A methionine in a surface loop is the most distinctive residue of this site on the target, a Rieske domain-containing protein. Its flexible, nonpolar side chain lies in a patch made mostly of loops, among histidines, prolines and glycines.

The target's sequence: MVALGTDWTLAGHTGEIPVGQVKQVTVGDLRLAVCNLDGSFFAIEDVCTHDNGPLNQGCLEGEEIECPRHGALFNVRTGVATGMPAVMPVRTFAVQVDGDAIYVHVA

The starting design, an 89-residue minibinder: GKIYRIEHEFYFYKGGRLVKRIIVVVNPLPNEDFNLSDFNEVYEAFKELGFDEEEEKRKFIEALKRLKRRIRKGKLPEEEHIRYPFIIQ

Here is the predicted structure of the unmutated complex.
């Protein structure tokens, strides 16, 4: 039993996002990139802060996601921009996994 | 093969104001590494504006490597404009 309260949203199931993969999930008006980093799941806003590129279409390598447009890098755990040309962080969202269900906190 | 034209535009801000702007236009071949000397004015700007020149140059060179990989995979438009903001407190 998971002690999840209000503001947690089902974002998918672990089997839908293989290790090293990223899936776009929409919650209300927010577009999220849900990342499977070696069996741990992380959620960031699916918008590159450099030029609004769709991060879900990029490559996840190590803890970093590479934007598909110009190769800006972001750490998916912290949202910090780690590679030029991006300088501003992306938003991050808490993730909880209950069984095979992935929940994100978007409040 | 394809012929690329890439504008690299560097913006340096201090206290919210733009204090320096540099544009470097390059025409790389798909299998050719970027000529790092094309960006000498940018390296001098790092030094002049108080950045850690060697660290910023290293980070920029890594960004160029990522961009080159995209060119090799055919994933970069043949004409592209890339903006690099730098913030000085």
């Amino acid at each position: 039993m998971v002690a999840l309260g209000t503001d947690w949203t089902l974002a998918g199931h672990t089997g839908e996002i293989p290790v090293g993969q990223v899936k776009q999930v929409t919650v209300g008006d927010l577009r999220l990139a849900v990342c499977n980093l070696d069996g741990s799941f992380f959620a960031i806003e699916d918008v590159c802060t450099h030029d609004n590129g769709p991060l879900n279409q990029g490559c996840l390598e190590g803890e970093e996601i590479e934007c598909p447009r110009h190769g800006a890098l972001f750490n998916v755990r912290t949202g910090v921009a780690t590679g030029m040309p991006a300088v501003m962080p992306v938003r991050t969202f808490a993730v909880q996994v209950d069984g095979d269900a992935i929940y994100v906190h978007v409040a | 093969g394809k012929i690329y034209r890439i504008e690299h535009e560097f913006y340096f801000y201090k206290g919210g104001r733009l204090v320096k702007r540099i544009i470097v236009v390059v025409n790389p071949l798909p299998n050719e590494d970027f000529n790092l000397s094309d960006f000498n004015e940018v390296y001098e700007a790092f030094k002049e504006l108080g950045f850690d020149e060697e660290e910023e140059k290293r980070k920029f060179i890594e960004a160029l490597k990522r961009l080159k990989r995209r060119i090799r995979k055919g994933k970069l438009p043949e004409e592209e404009h890339i903006r690099y903001p730098f913030i000085i407190q």

The structures and binding effects described here may be plausible, but all are computed and none is measured.

The binder meets the target with its second helix and third strand. At the start, binder residues Lys59, Phe60, Ala63, Tyr84 and Phe86 gather around that methionine, target Met84, while binder Arg70, Glu80 and Ile82 lie against target His70. Each round alters the best design so far, called the incumbent, and is judged against it.

Round 1 changes the binder's glutamate 56 to valine and glutamate 80 to threonine. Glu56, on the helix, grazes target Met84, while Glu80, on the strand, rests against target His70 and hydrogen-bonds to it. Predicted binding is about the same, and the incumbent stays. Val56 still grazes Met84, and Thr80 has only a faint contact with His70. The lost hydrogen bond therefore seems dispensable, unless the valine compensates.

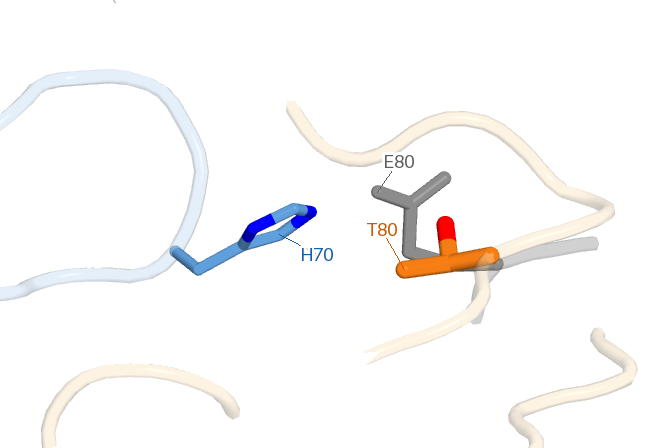
Glutamate 80 to threonine beside target His70, with the old side chain in gray, the new one in orange and the target in blue. These views use one predicted model apiece and draw its polar contacts as dashes; the text goes by what most predictions agree on, which may be fewer bonds.

Round 2 makes two changes on the binder's helix, lysine 59 to arginine and arginine 66 to lysine. Lys59 leans on target Met84. Arg66 lies against target Glu66 and Leu73 and hydrogen-bonds to the backbone of target Gly71 and Met84. The result is a large predicted loss. The model cannot place this variant with confidence. Both changes conserve charge, so shape probably matters: lysine lacks arginine's branched set of hydrogen-bond donors. Neither change is tested alone, however.

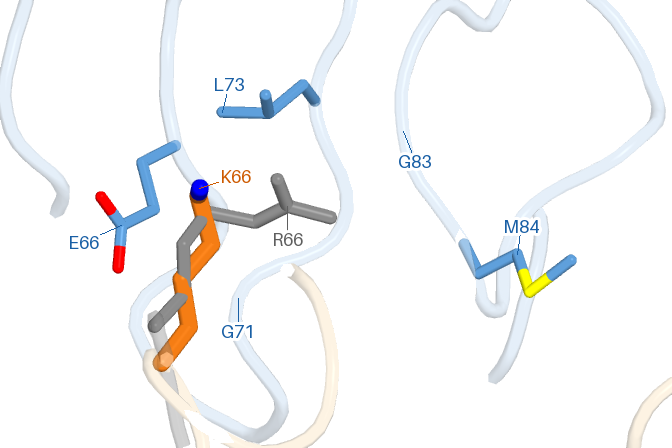
Arginine 66 to lysine, with target Glu66, Gly71, Leu73 and Met84.

In round 3, the binder's changes are arginine 72 to lysine, glutamate 80 to leucine and proline 85 to isoleucine. Arg72 has no lasting target contact, Glu80 bonds to target His70, and the strand's Pro85 sits against target Val87. By the model, the variant is far less likely to bind. Leu80 meets His70 without a hydrogen bond, and Ile85 only brushes Val87. Binder Arg70 also loses its contacts with target Arg69 and His70, suggesting a wider disturbance that cannot be assigned to one change.

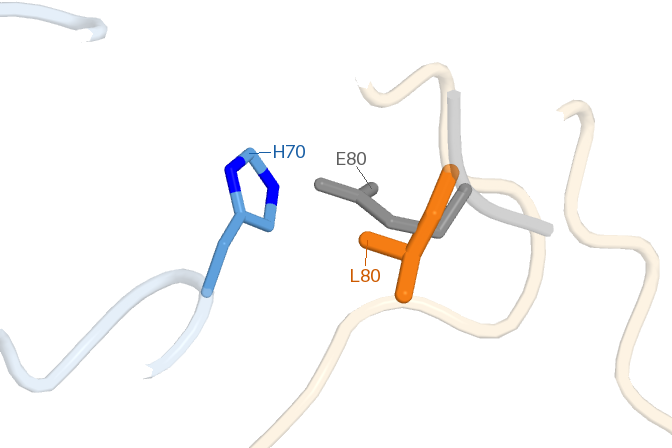
Glutamate 80 to leucine, next to target His70.

Round 4 changes only arginine 66 to leucine, replacing the binder side chain that bridges the backbone of target Gly71 and Met84. This is a much poorer predicted binder, and no reliable placement emerges. Leucine is shorter and its side chain cannot hydrogen-bond, so the loss of that bridge is a likely cause.

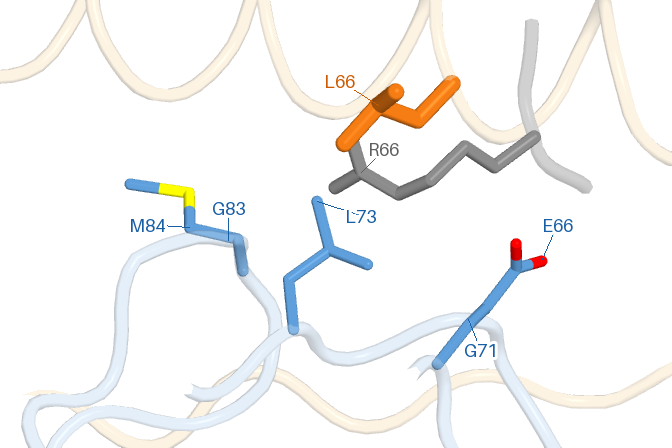
Arginine 66 to leucine, shown with target Glu66, Gly71, Leu73 and Met84.

Round 5 takes alanine 63 to leucine on the binder's helix, where the alanine's methyl group touches target Met84. A large predicted loss follows. Leu63 reaches target Gly71 and Pro85 as well as Met84. Binder Arg70 leaves target His70 and bonds to target Glu66 and the Cys67 backbone, while binder Pro85 comes off target Val87. Despite the new contacts, the extra bulk seems to push the interface out of its earlier fit.

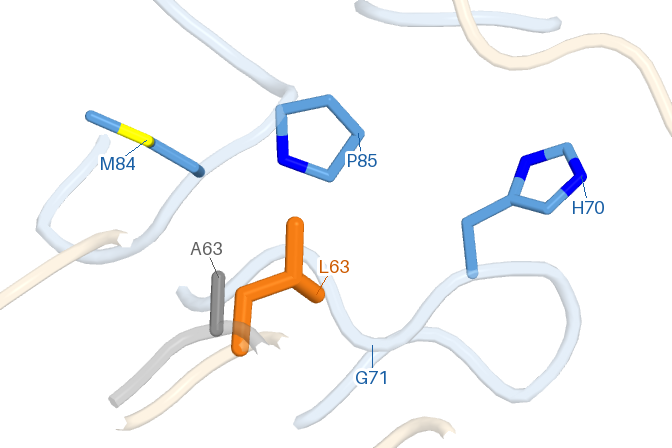
Alanine 63 to leucine among target His70, Gly71, Met84 and Pro85.

Round 6 changes the binder's arginine 66 to alanine, at the position that contacts target Glu66, Gly71, Leu73 and Met84. The model finds binding far less likely. Ala66 merely skims target Glu66, His70 and Gly71. Binder Glu56 settles against Met84 and binder Arg70 bonds to target Glu66 and Cys67, but these additions apparently cannot replace the long side chain and backbone hydrogen bonds of Arg66.

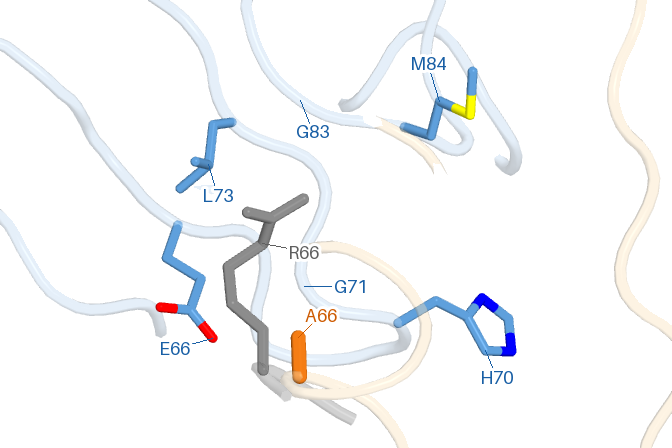
Arginine 66 to alanine, with target Glu66, His70, Gly71, Leu73 and Met84.

Round 7 changes proline 85 to glutamate on the binder's strand, where the proline rests on target Val87. It brings a predicted gain, and Glu85 is carried forward. The glutamate hardly reaches Val87, so the contacts do not explain the result. Glutamate may suit a strand better than proline, which lacks a backbone NH, although isoleucine also supplies that group and did not rescue round 3.

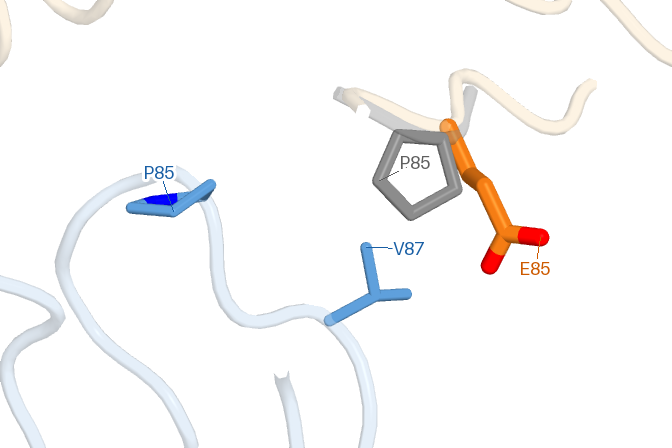
The binder's proline 85 to glutamate, near target Pro85 and Val87.

Round 8 pairs proline 28 to leucine, in a binder loop, with isoleucine 87 to proline, on the strand. Pro28 makes no regular target contact, and Ile87 lightly touches target Val87. The pair gives a much poorer predicted binder. Neither new residue holds a contact with the target. Proline may disrupt the strand, or the loop change may unsettle the fold.

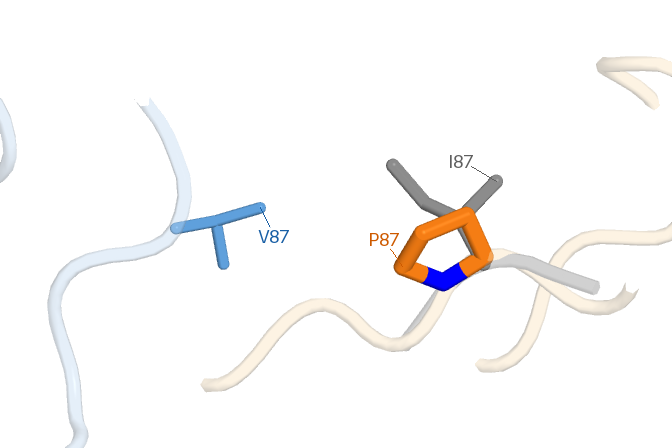
Isoleucine 87 to proline, near target Val87.

In round 9, the binder's helix changes are alanine 63 to serine and arginine 70 to leucine. Ala63 touches target Met84, while Arg70 lies on target Pro68 and His70 and hydrogen-bonds to the backbone of target Pro68 and Arg69. The variant is more likely to bind, by the model, and becomes the incumbent. Ser63 stays against Met84, and Leu70 covers Pro68 and His70 without the hydrogen bonds. A nonpolar side chain plausibly suits those two rings, though the changes are not separated here.

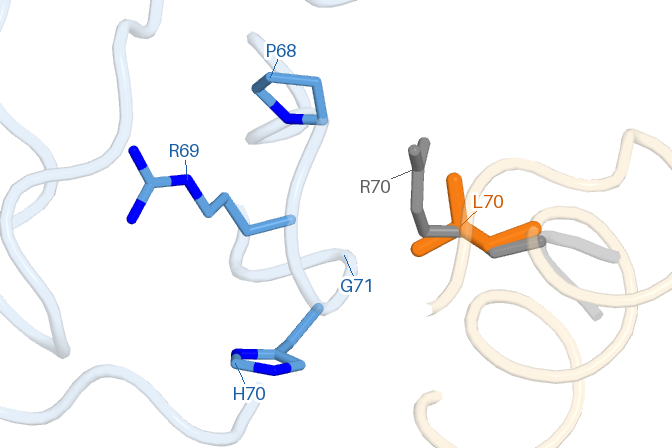
Arginine 70 to leucine, facing target Pro68, Arg69, His70 and Gly71.

Round 10 changes the binder's leucine 29 to lysine, serine 63 to alanine and tyrosine 84 to phenylalanine. Leu29 is a loop residue without a stable target contact, Ser63 touches target Met84, and Tyr84 covers target Met84 and Pro85. The prediction is essentially unchanged, so the incumbent remains. All three replacements keep the same contact pattern. Neither hydroxyl appears important, which hints that Leu70 accounts for the gain in round 9.

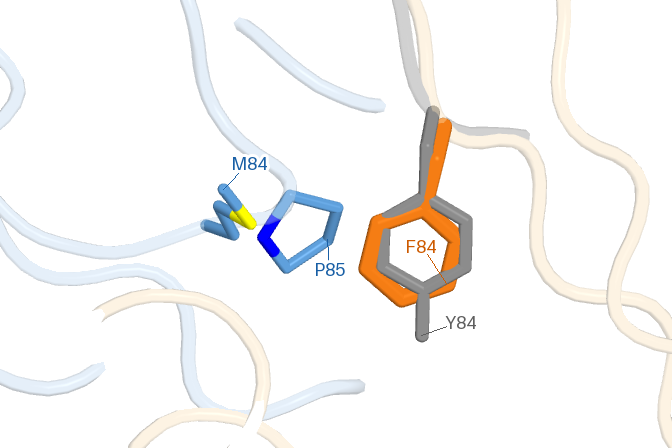
Tyrosine 84 to phenylalanine, with target Met84 and Pro85.

Round 11 takes leucine 70 to valine and leucine 76 to valine in the binder. Leu70 lies over target Pro68 and His70, and Leu76, in a loop, brushes target Arg69 and His70. The outcome is a predicted loss. Val70 only grazes target Pro68, Arg69 and Gly71, Val76 keeps a faint touch on Arg69, and binder Lys59 slips off target Met84. Valine is probably too short here, and it also favors helices less than leucine does.

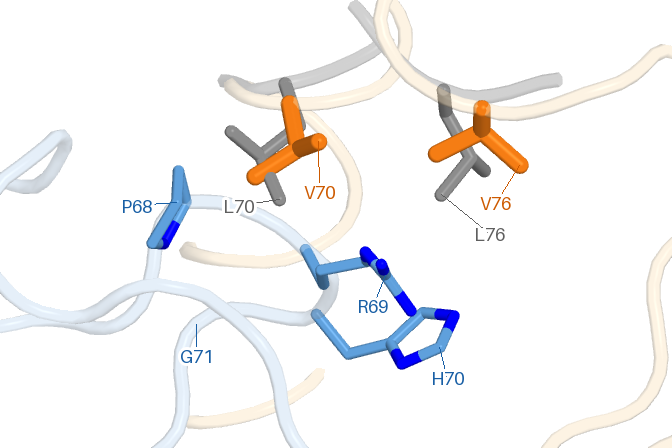
Leucine 70 to valine and leucine 76 to valine, with target Pro68, Arg69, His70 and Gly71.

Round 12 combines three binder changes: arginine 69 to aspartate, leucine 70 to threonine and phenylalanine 86 to lysine. In the incumbent, binder Arg69 forms a salt bridge with target Glu66, Leu70 covers target Pro68 and His70, and Phe86 presses on target Met84. Together they make a far poorer predicted binder. Asp69 loses the salt bridge, Thr70 just skims target Pro68 and Arg69, and Lys86 scarcely meets Met84. Charge reversal and weaker nonpolar packing could each contribute.

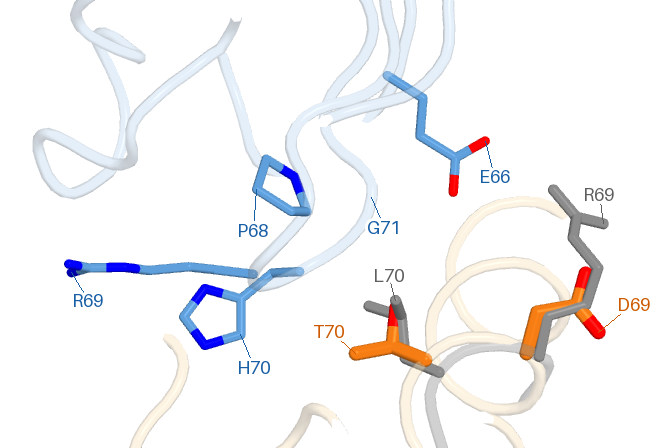
Leucine 70 to threonine and arginine 69 to aspartate, with target Glu66, Pro68, Arg69 and His70.

Round 13 changes leucine 67 to lysine and arginine 69 to leucine on the binder's helix. Leu67 sits against target His70, and Arg69 pairs with target Glu66. The predicted loss is large, and the model settles on no dependable arrangement of the complex. Burying a charge beside His70 may be costly, as may removing the salt bridge, but there are no contacts to check.

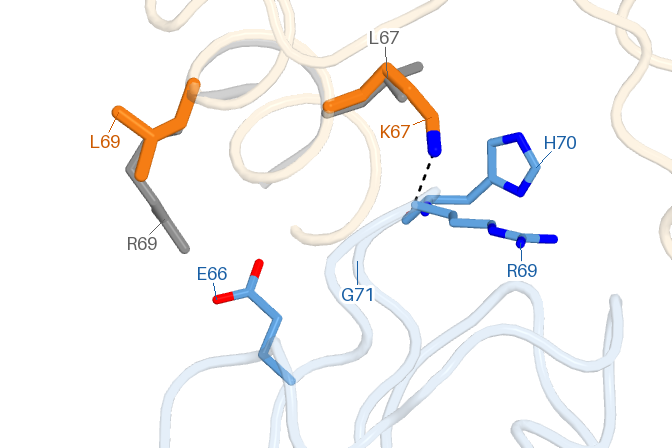
Leucine 67 to lysine and arginine 69 to leucine, with target Glu66, Arg69, His70 and Gly71.

In round 14, the binder's changes are glutamate 56 to methionine, glutamate 80 to glutamine and histidine 81 to asparagine. Glu56 grazes target Met84, Glu80 both lies against and bonds to target His70, and His81 brushes that same histidine. The model rates the variant less likely to bind. Met56 still only grazes Met84, Gln80 keeps the hydrogen bond without the packing, and Asn81 loses contact. Binder Lys59 also leaves Met84, so several small losses may be adding up.

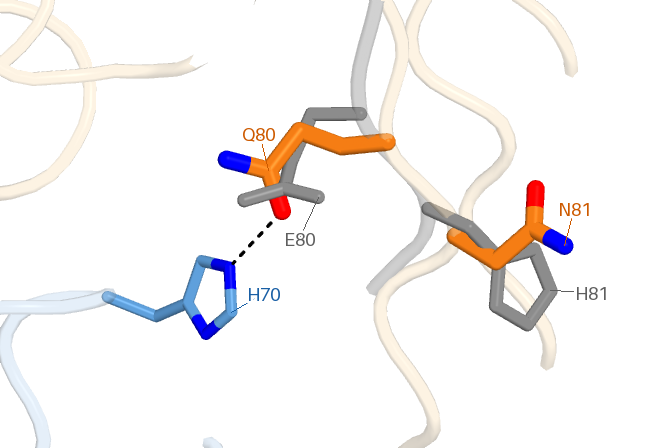
Glutamate 80 to glutamine and histidine 81 to asparagine, beside target His70.

Round 15 changes the binder's arginine 66 to leucine, leucine 67 to threonine and glutamate 85 to tyrosine. Arg66 bridges the backbone of target Gly71 and Met84, Leu67 meets target His70, and Glu85 lightly touches target Val87. Binding is much less likely, by the model, and the variant's position on the target is uncertain. Leucine at 66 had this effect alone in round 4, so it may be sufficient, and little can be inferred about the other changes.

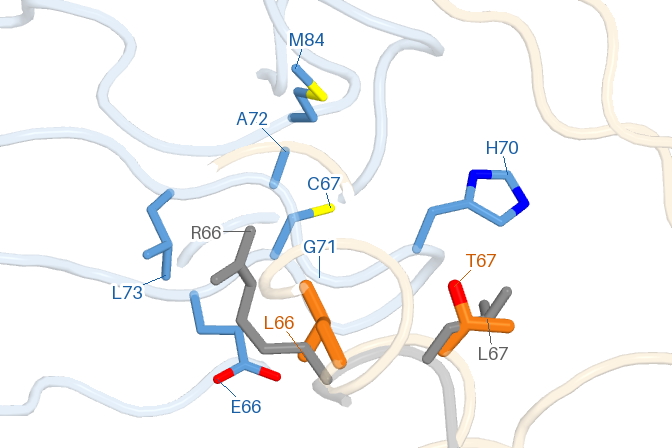
Arginine 66 to leucine and leucine 67 to threonine, overlaid on the incumbent's pose near target Glu66, His70, Gly71, Leu73 and Met84.

Round 16 takes lysine 59 to arginine, glutamate 80 to aspartate and isoleucine 87 to tyrosine in the binder. Lys59 leans on target Met84, Glu80 bonds to target His70, and Ile87 has no consistent contact in this incumbent. The variant is a better predicted binder, and all three changes are kept. Arg59 and Asp80 preserve their predecessors' contacts, while Tyr87 rests on target Val87. That added packing is a plausible reason, though it is not isolated. Since Arg59 is tolerated here, the loss in round 2 probably comes from Lys66.

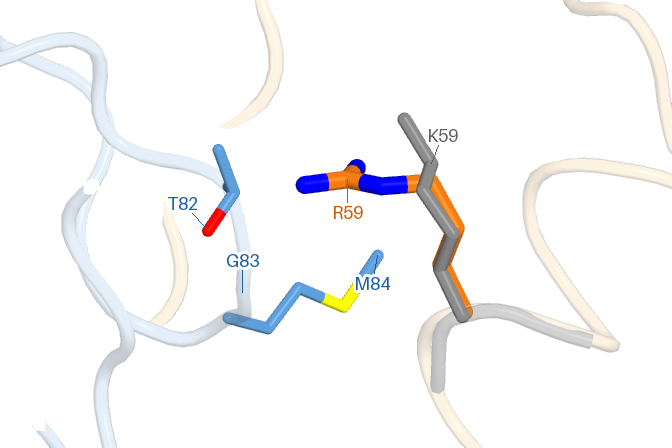
Lysine 59 to arginine, near target Thr82, Gly83 and Met84.

Round 17 changes leucine 76 to methionine in the binder loop that brushes target Arg69 and His70. Predicted binding holds about level, and the incumbent is retained. Met76 makes the same light contacts, as might be expected of a similar nonpolar residue at the edge of the interface.

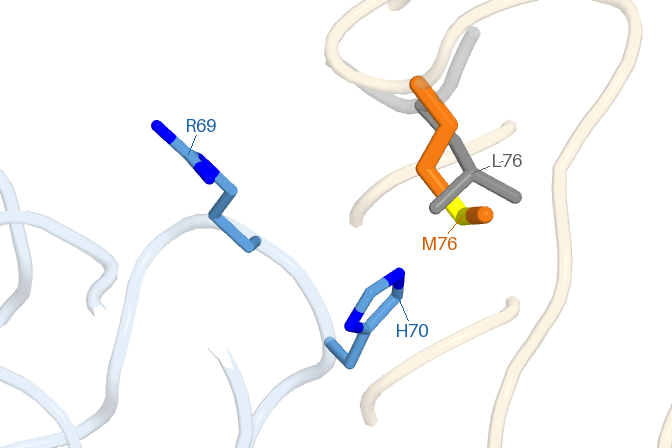
Leucine 76 to methionine, near target Arg69 and His70.

The best design overall comes from round 16 and is a far better predicted binder than the start. It carries Arg59, Ser63, Leu70, Asp80, Glu85 and Tyr87.

Its sequence: GKIYRIEHEFYFYKGGRLVKRIIVVVNPLPNEDFNLSDFNEVYEAFKELGFDEEEEKRRFIESLKRLKRLIRKGKLPEEDHIRYEFYIQ

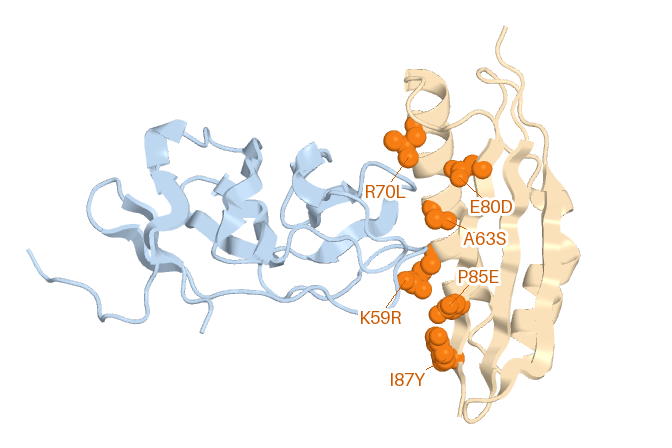
The final complex, with the target in pale blue, the binder in pale orange and side chains that differ from the start as orange spheres.

The predictions favor, most clearly, an arginine at binder position 66 that hydrogen-bonds to the backbone of target Gly71 and Met84. Around the Met84 side chain, they favor binder aromatics at 60, 84 and 86, a long side chain at 59, and a small one, alanine or serine, at 63. Near target Pro68 and His70, the preferred binder surface is nonpolar, made of Leu67, Leu70 and Ile82, with a polar residue such as aspartate at 80. Binder Arg69 pairs with target Glu66, binder Tyr87 covers target Val87, and the backbone of binder Arg83 bonds to target His50. Glutamate is preferred over proline at binder position 85. The roles of Phe60, Ile82 and Arg83 rest on modelled contacts alone.

The clearest things to avoid in the binder are replacing Arg66 and adding bulk at 63. With less certainty, because they come from combined changes, the predictions also disfavor short side chains at 70, lysine at 67 or 86, loss of the positive charge at 69, and proline at 87.